# Nanobody side chains at a helical site on programmed cell death protein 5

Target, programmed cell death protein 5: MADEELEVLRKQRLAELQAKHGDPGDAAQQEAKQREAEMRNSILAQVLDQSARARLSNLALVKPEKSKTVENYLIQMARYGQLSGKVSEQGLIEILEKVSQQTEKKTTVKFSRRRVMDSDEDDDY

Starting nanobody: EVQLVESGGGLVQPGRSLTLSCAASGFLSDSTVGTWYRQAPGKQRELVAFIIAGLTKYADSVKGRFTISRDNAKNSIYLQMNSLRPEDTALYYCAADLSGMYVPADDYVYWGQGTQVTVSS

Folding the sequences together gives this model.
Amino acid sequence: MADEELEVLRKQRLAELQAKHGDPGDAAQQEAKQREAEMRNSILAQVLDQSARARLSNLALVKPEKSKTVENYLIQMARYGQLSGKVSEQGLIEILEKVSQQTEKKTTVKFSRRRVMDSDEDDDY
Amino acid sequence: EVQLVESGGGLVQPGRSLTLSCAASGFLSDSTVGTWYRQAPGKQRELVAFIIAGLTKYADSVKGRFTISRDNAKNSIYLQMNSLRPEDTALYYCAADLSGMYVPADDYVYWGQGTQVTVSS
């Protein structure tokens, strides 16, 4: 399906929701966000086993940015046929560790230049 | 709406390096998937690399030679291409996926016009 056709369908759906409510503003945007979230969850159900889905759903409550990053990574991997089967909970944990290392390195570099430069043991935590 | 403009292509000798740039007119968040594709004449478009929040993936044909990176301050995605070979000759496209929706790659990504890379003596 071409990008232009899908974009037209998305815009038509949003316009229909706006017309249906008569005052579309925040309500129509919230419904569009909910449907997008449901579509993402459907895709993730195809690529994650049940335990992995549960773990990712719990992460989304606590660290939504990290959860969204991992979700987009998994969707991209699925798009290019890089997944041979459903990702297990352990597989998800490994991906989460890689994302955490990248995020923690950014945060650690910002704050630990002040703290770690007073010590030669910057990997103790 | 996001617009993407690629630059940095050109004619180079084998073994040389190029850096491709992809400037975005819209905001790119940490959760945006940034992607480089390439298409040689008579071949299908293929993935070169993607990046999301520091996680990177490369096609086997470019591993160890190409590096994808991202500069949030400049709202740009880069492809550093080292040790270029004649088979790297292609039109290189930048793409950004802002929605995260599962669809075929061609349906929900914003695309640049492409920048030509030609590697020959």

Numbering runs sequentially along each chain, without an antibody scheme. All structures and outcomes came from computation, and none was confirmed by experiment.

The site centered on the target's helical stretch from K68 to Y80. Binder S31 lay against target K68 and hydrogen-bonded through its backbone to N72. CDR2 covered target Y73 and M77, framework residues Y37 and L47 met target Y80, and CDR3 reached target M39 and R79. Each design was compared with the working design, the best so far, initially this starting nanobody.

## The three loops along the central helix

Against the working design, S31K/D107M lost on predicted affinity. Lysine in place of serine may have been repelled by target K68, while binder D107 had held no stable contact. The variant could not be placed reliably, so that explanation remained tentative.

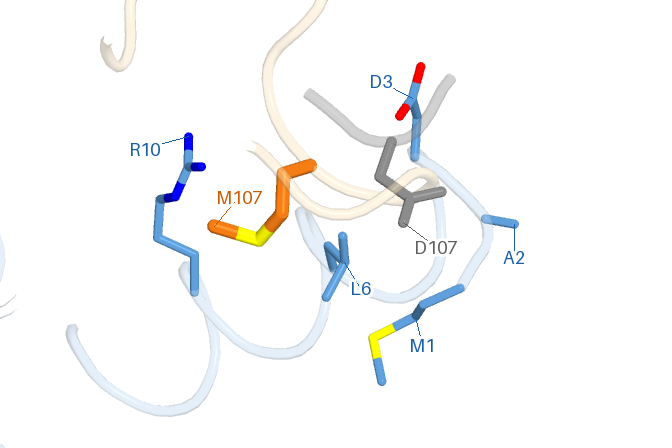
D107M overlaid on the earlier pose near target D3, L6 and R10, with the old side chain gray, the new one orange and target residues blue. Each close-up shows one of several predicted models, with close polar atoms joined by dashes; the discussion ignores those that don't recur across predictions.

I52H/S99D in the binder weakened predicted binding. I52 had rested against target T69, N72 and Y73, whereas S99 only grazed target R40. Polar histidine may have suited that surface less well than isoleucine, but the variant's pose was uncertain.

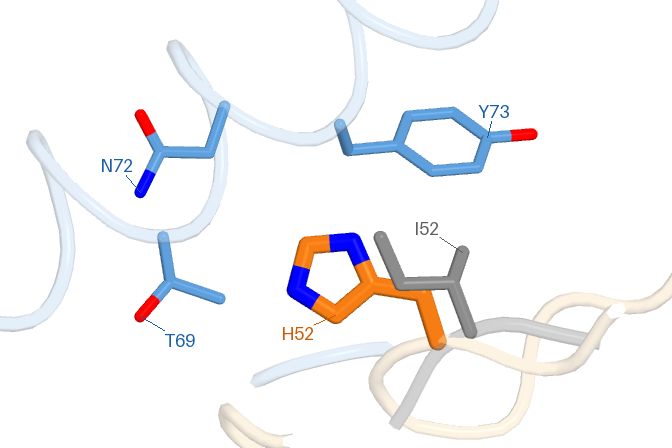
I52H with target T69, N72 and Y73.

In the K57N/M101S variant, modelled recognition of the target was far better. N57 gave up lysine's hydrogen bond to target Q82 but lay against both M77 and Q82. S101 dropped methionine's contact with target M39, and its backbone bonded to target Q76 instead of R79. Binder L55 also gained target I95, and binder P104 gained target R79. Shorter side chains may have let both loops settle, though neither mutation was tested alone. Both were carried forward.

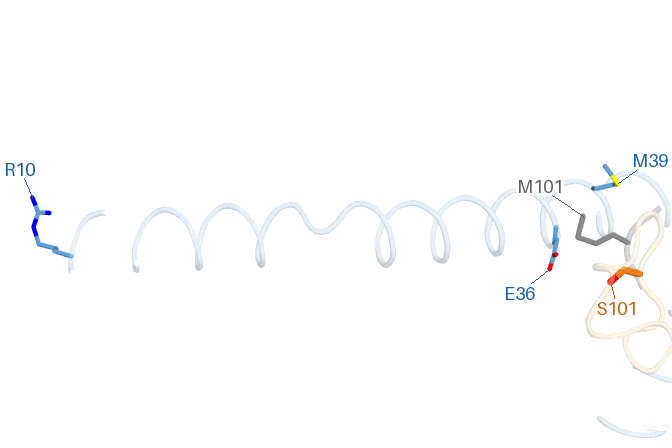
M101S with target R10, E36 and M39.

T56V/S101E within the binding loops was predicted to disfavor binding strongly. Either residue at 56 merely brushed target Y73. E101 lost the backbone bond to target Q76 and only skimmed K68. In a shifted pose, binder D97 gained bonds to target Q76 and R79, but binder G100 lost its own Q76 bond and binder Y102 left target I43 and I75. The longer, charged glutamate probably disturbed CDR3.

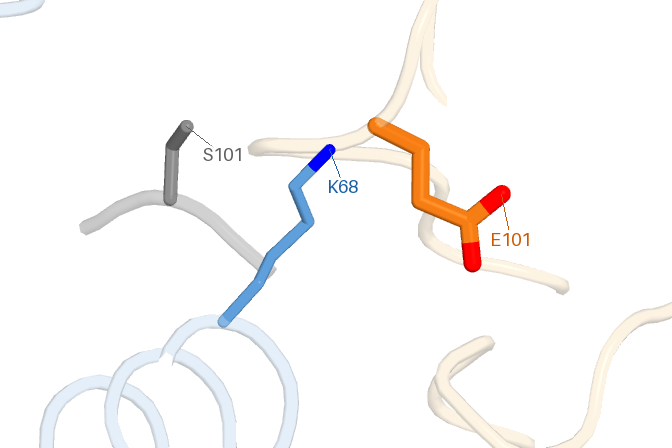
S101E with target K68, the old binder overlaid on the new pose.

## CDR2 and CDR3 around target Y73 to Q82

Against the working design, F50L/N57H won on predicted affinity. L50 kept target M77 and Y80 while releasing Y73 and Q76, and H57 retained asparagine's partners, target M77 and Q82. Binder S31 gained target T69 and binder V103 gained target R13, although P104 left target R79. Leucine and histidine may together have fitted better around the target methionine. This became the working design.

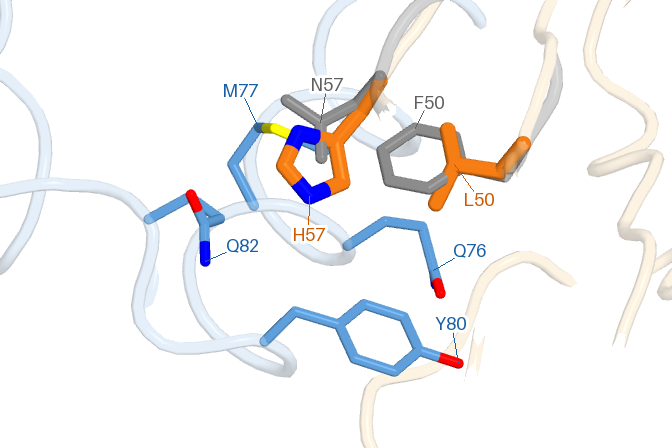
F50L/N57H with target Q76, M77, Y80 and Q82, the old binder overlaid on the new pose.

I52W/V103W in the binder greatly weakened predicted binding. W52 added target T69 and Q76 to isoleucine's partners, N72 and Y73, while W103 lost target R13. The nanobody shifted, and its S31 came away from target K68, T69 and N72. Tryptophan's bulk may have bought local contact at the expense of the overall fit.

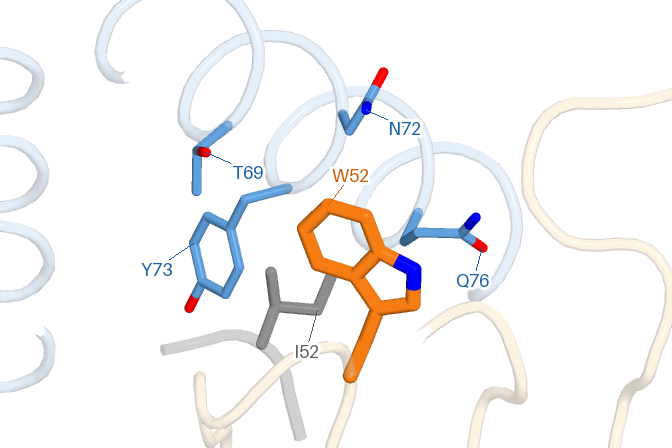
I52W with target T69, N72, Y73 and Q76.

In the I52V/G100A variant, computed recognition was poorer. V52 kept target Y73 but traded N72 for T69. A100 preserved the backbone bond to target Q76 and added contact with N72. These modest changes did not clearly explain the loss.

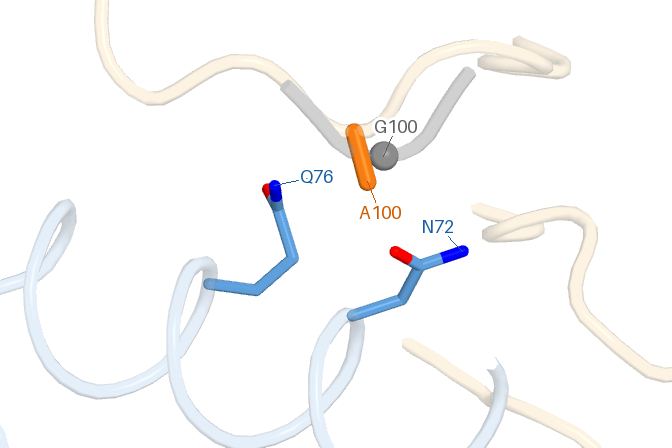
G100A with target N72 and Q76.

T56W/P104W was predicted to disfavor binding strongly. W56, like threonine, hardly reached target Y73, while W104 leaned on target R79, which proline had only grazed. As the pose moved, binder G100 switched its backbone bond from target Q76 to R40, and binder Y102 lost target A78. Accommodating the large ring at 104 may have displaced CDR3.

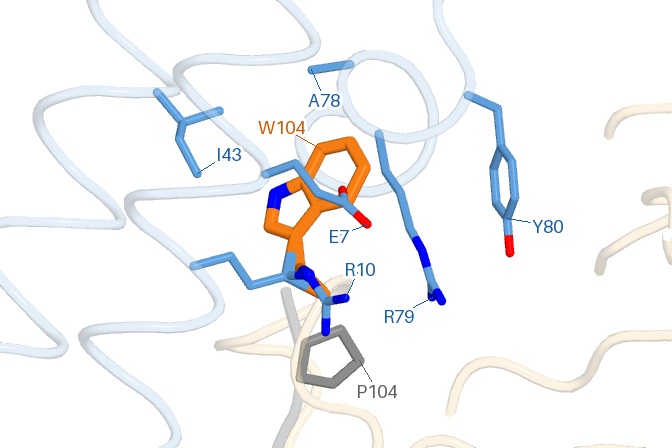
P104W with target I43, A78, R79 and Y80, the old binder overlaid on the new pose.

Against the working design, H57N/D106S lost heavily on predicted affinity. N57 kept target M77 but lost Q82, and a shift in pose detached binder S31. Neither residue at binder position 106 had a lasting contact. Asparagine had served earlier alongside binder F50, so histidine's value may have depended on L50, or losing the aspartate may have mattered indirectly.

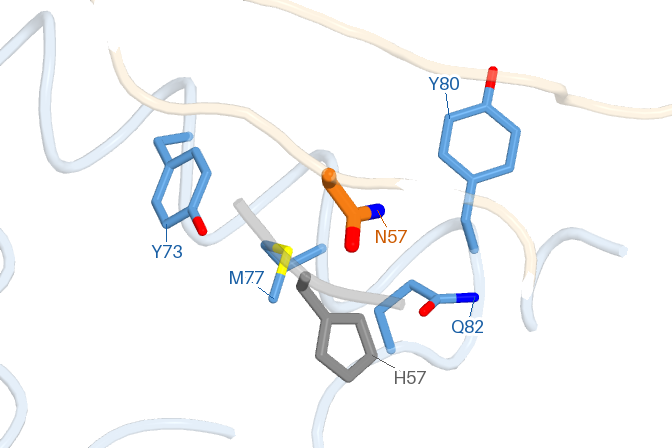
H57N with target Y73, M77, Y80 and Q82.

L50W/A105D in the binder sharply weakened modelled binding. W50 kept leucine's partners, added target Y73 and Q76, and hydrogen-bonded to target Q82, as binder H57 now did too. However, D105 lost alanine's contact with target L17, binder L55 left target I95, and binder G100 lost its bond to target Q76. Crowding at 50 was plausible, given that leucine had also featured in an improvement over phenylalanine.

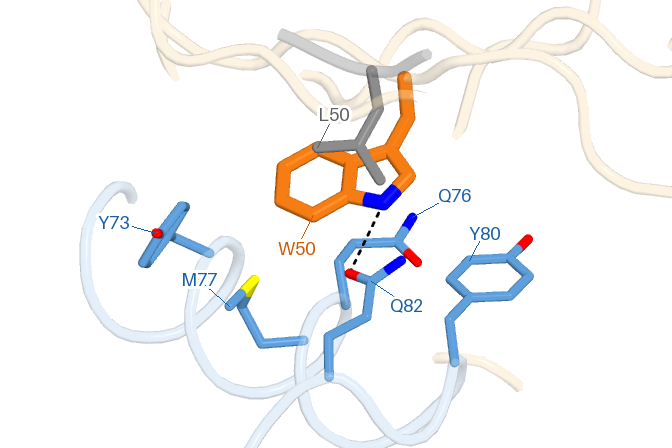
L50W with target Y73, Q76, M77, Y80 and Q82.

## Target N72 and the flanks of the site

In the S99F/G100P variant, predicted recognition was far poorer. S99 had brushed target R40, K68 and N72, whereas F99 found no consistent partner. P100 touched target N72 but lost the backbone bond to Q76. The pose changed, detaching binder S31 while binder D97 formed a salt bridge with target R79. Proline restricts the backbone and lacks an amide hydrogen, either of which could have upset this loop.

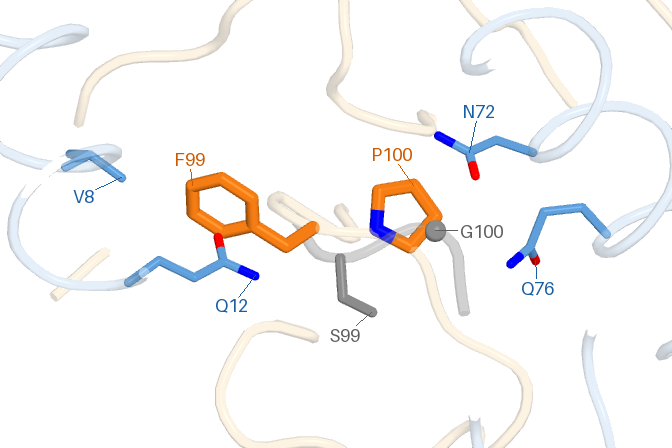
S99F/G100P with target V8, Q12, N72 and Q76, the old binder overlaid on the new pose.

S31N/A105D had a roughly neutral influence on predicted binding. N31 retained serine's contacts and added a hydrogen bond to target E65. D105 stayed against target L17 and formed salt bridges with R13 and K20. These polar bonds may only have repaid the cost of shedding water. The working design stayed unchanged.

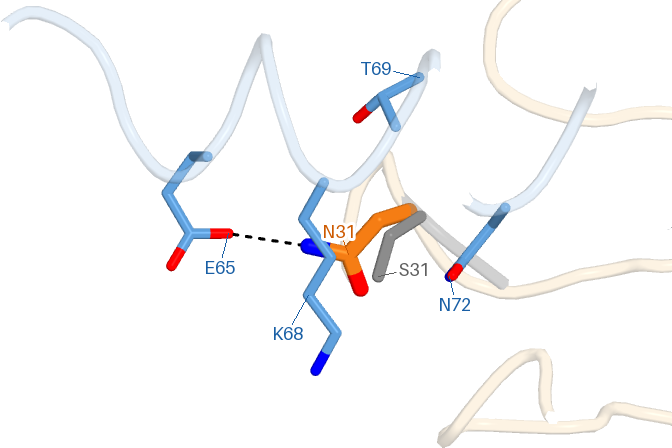
S31N with target E65, K68, T69 and N72.

Against the working design, A53Y/L55I about tied on predicted affinity. A53 had scarcely reached target T69 and Q102, whereas Y53 lay against target T69, N72 and Y73. I55 kept target Y73 and K98 but lost I95 and V99, and the shifted pose released binder S31. Gains and losses apparently balanced, and neither mutation was kept.

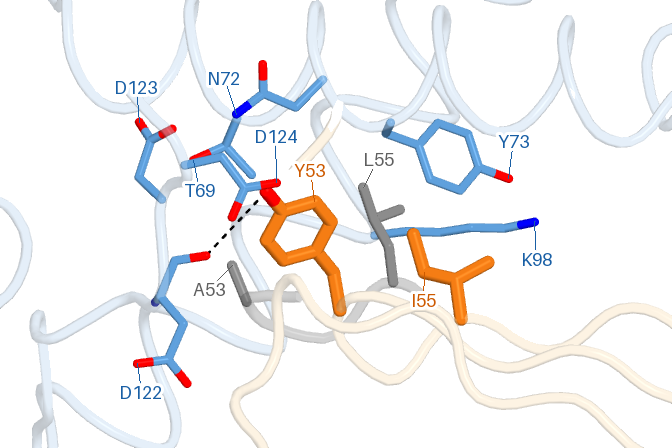
A53Y/L55I with target T69, N72, Y73 and K98.

G34L/A105D in the binder strengthened predicted binding. Position 34 had no stable target contact before or after, D105 lost target L17, and binder P104 regained target R79. These contacts explained little. Leucine may have supported the loops from within the nanobody, but neither mutation was isolated. Both entered the working design.

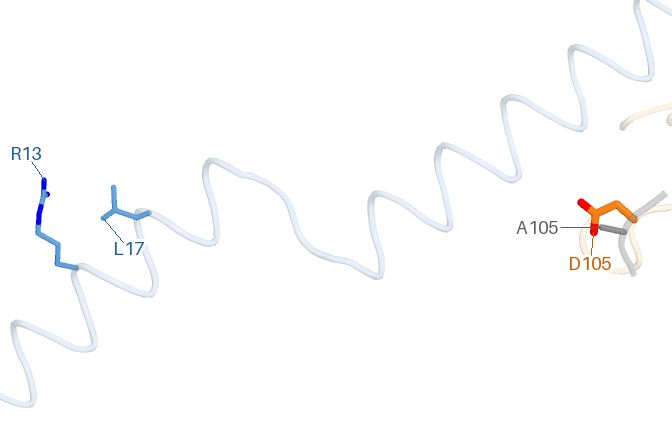
A105D with target R13 and L17.

L55V/G100R within the binding loops was predicted to disfavor binding strongly. L55 had spanned target Y73, I95, K98 and V99, and G100 had bonded through its backbone to target Q76. Valine may have been too short and arginine too large, but no reliable pose emerged to support either idea.

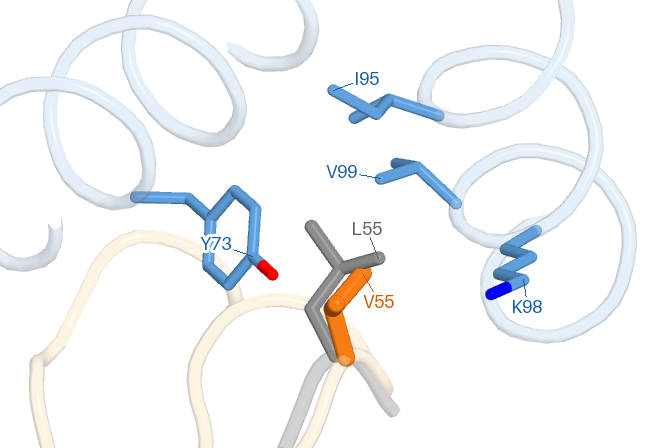
L55V overlaid on the earlier pose with target Y73, I95, K98 and V99.

## The whole interface

The best design carried G34L/F50L/K57N/M101S/A105D. It was predicted to bind far better than the start, with a confidently modelled interface.

Final nanobody: EVQLVESGGGLVQPGRSLTLSCAASGFLSDSTVLTWYRQAPGKQRELVALIIAGLTHYADSVKGRFTISRDNAKNSIYLQMNSLRPEDTALYYCAADLSGSYVPDDDYVYWGQGTQVTVSS

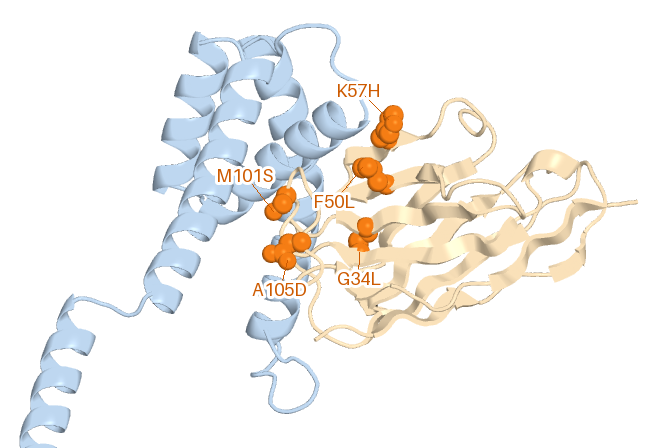
The final complex, with the target pale blue, the binder pale orange and side chains differing from the start as orange spheres.

The predictions favored medium-sized aliphatic side chains in CDR2: L50 on target M77 and Y80, I52 on target N72 and Y73, and L55 between target Y73 and the helix bearing I95 and V99. Alongside L50, histidine appeared preferable at 57, against target M77 and Q82. Binder Y37 and L47 held target Y80, binder V33 met target Q76, and binder D30 formed a salt bridge with target K106, though these were never varied. Serine or asparagine suited binder position 31.

In CDR3, the predictions favored glycine at 100, bonded to target Q76, and serine at 101, which ended up bonded to target E36. Beside them, the unvaried aromatic Y102 lay among target M39, I43, I75, A78 and R79, and binder P104 rested on R79.

Because mutations came in pairs, each preference remained an inference. Within that limit, the predictions argued against tryptophan at binder positions 50, 52 and 104, lysine at 31, glutamate at 101 and replacing G100. They favored side chains compact enough to let all three loops sit on the target together.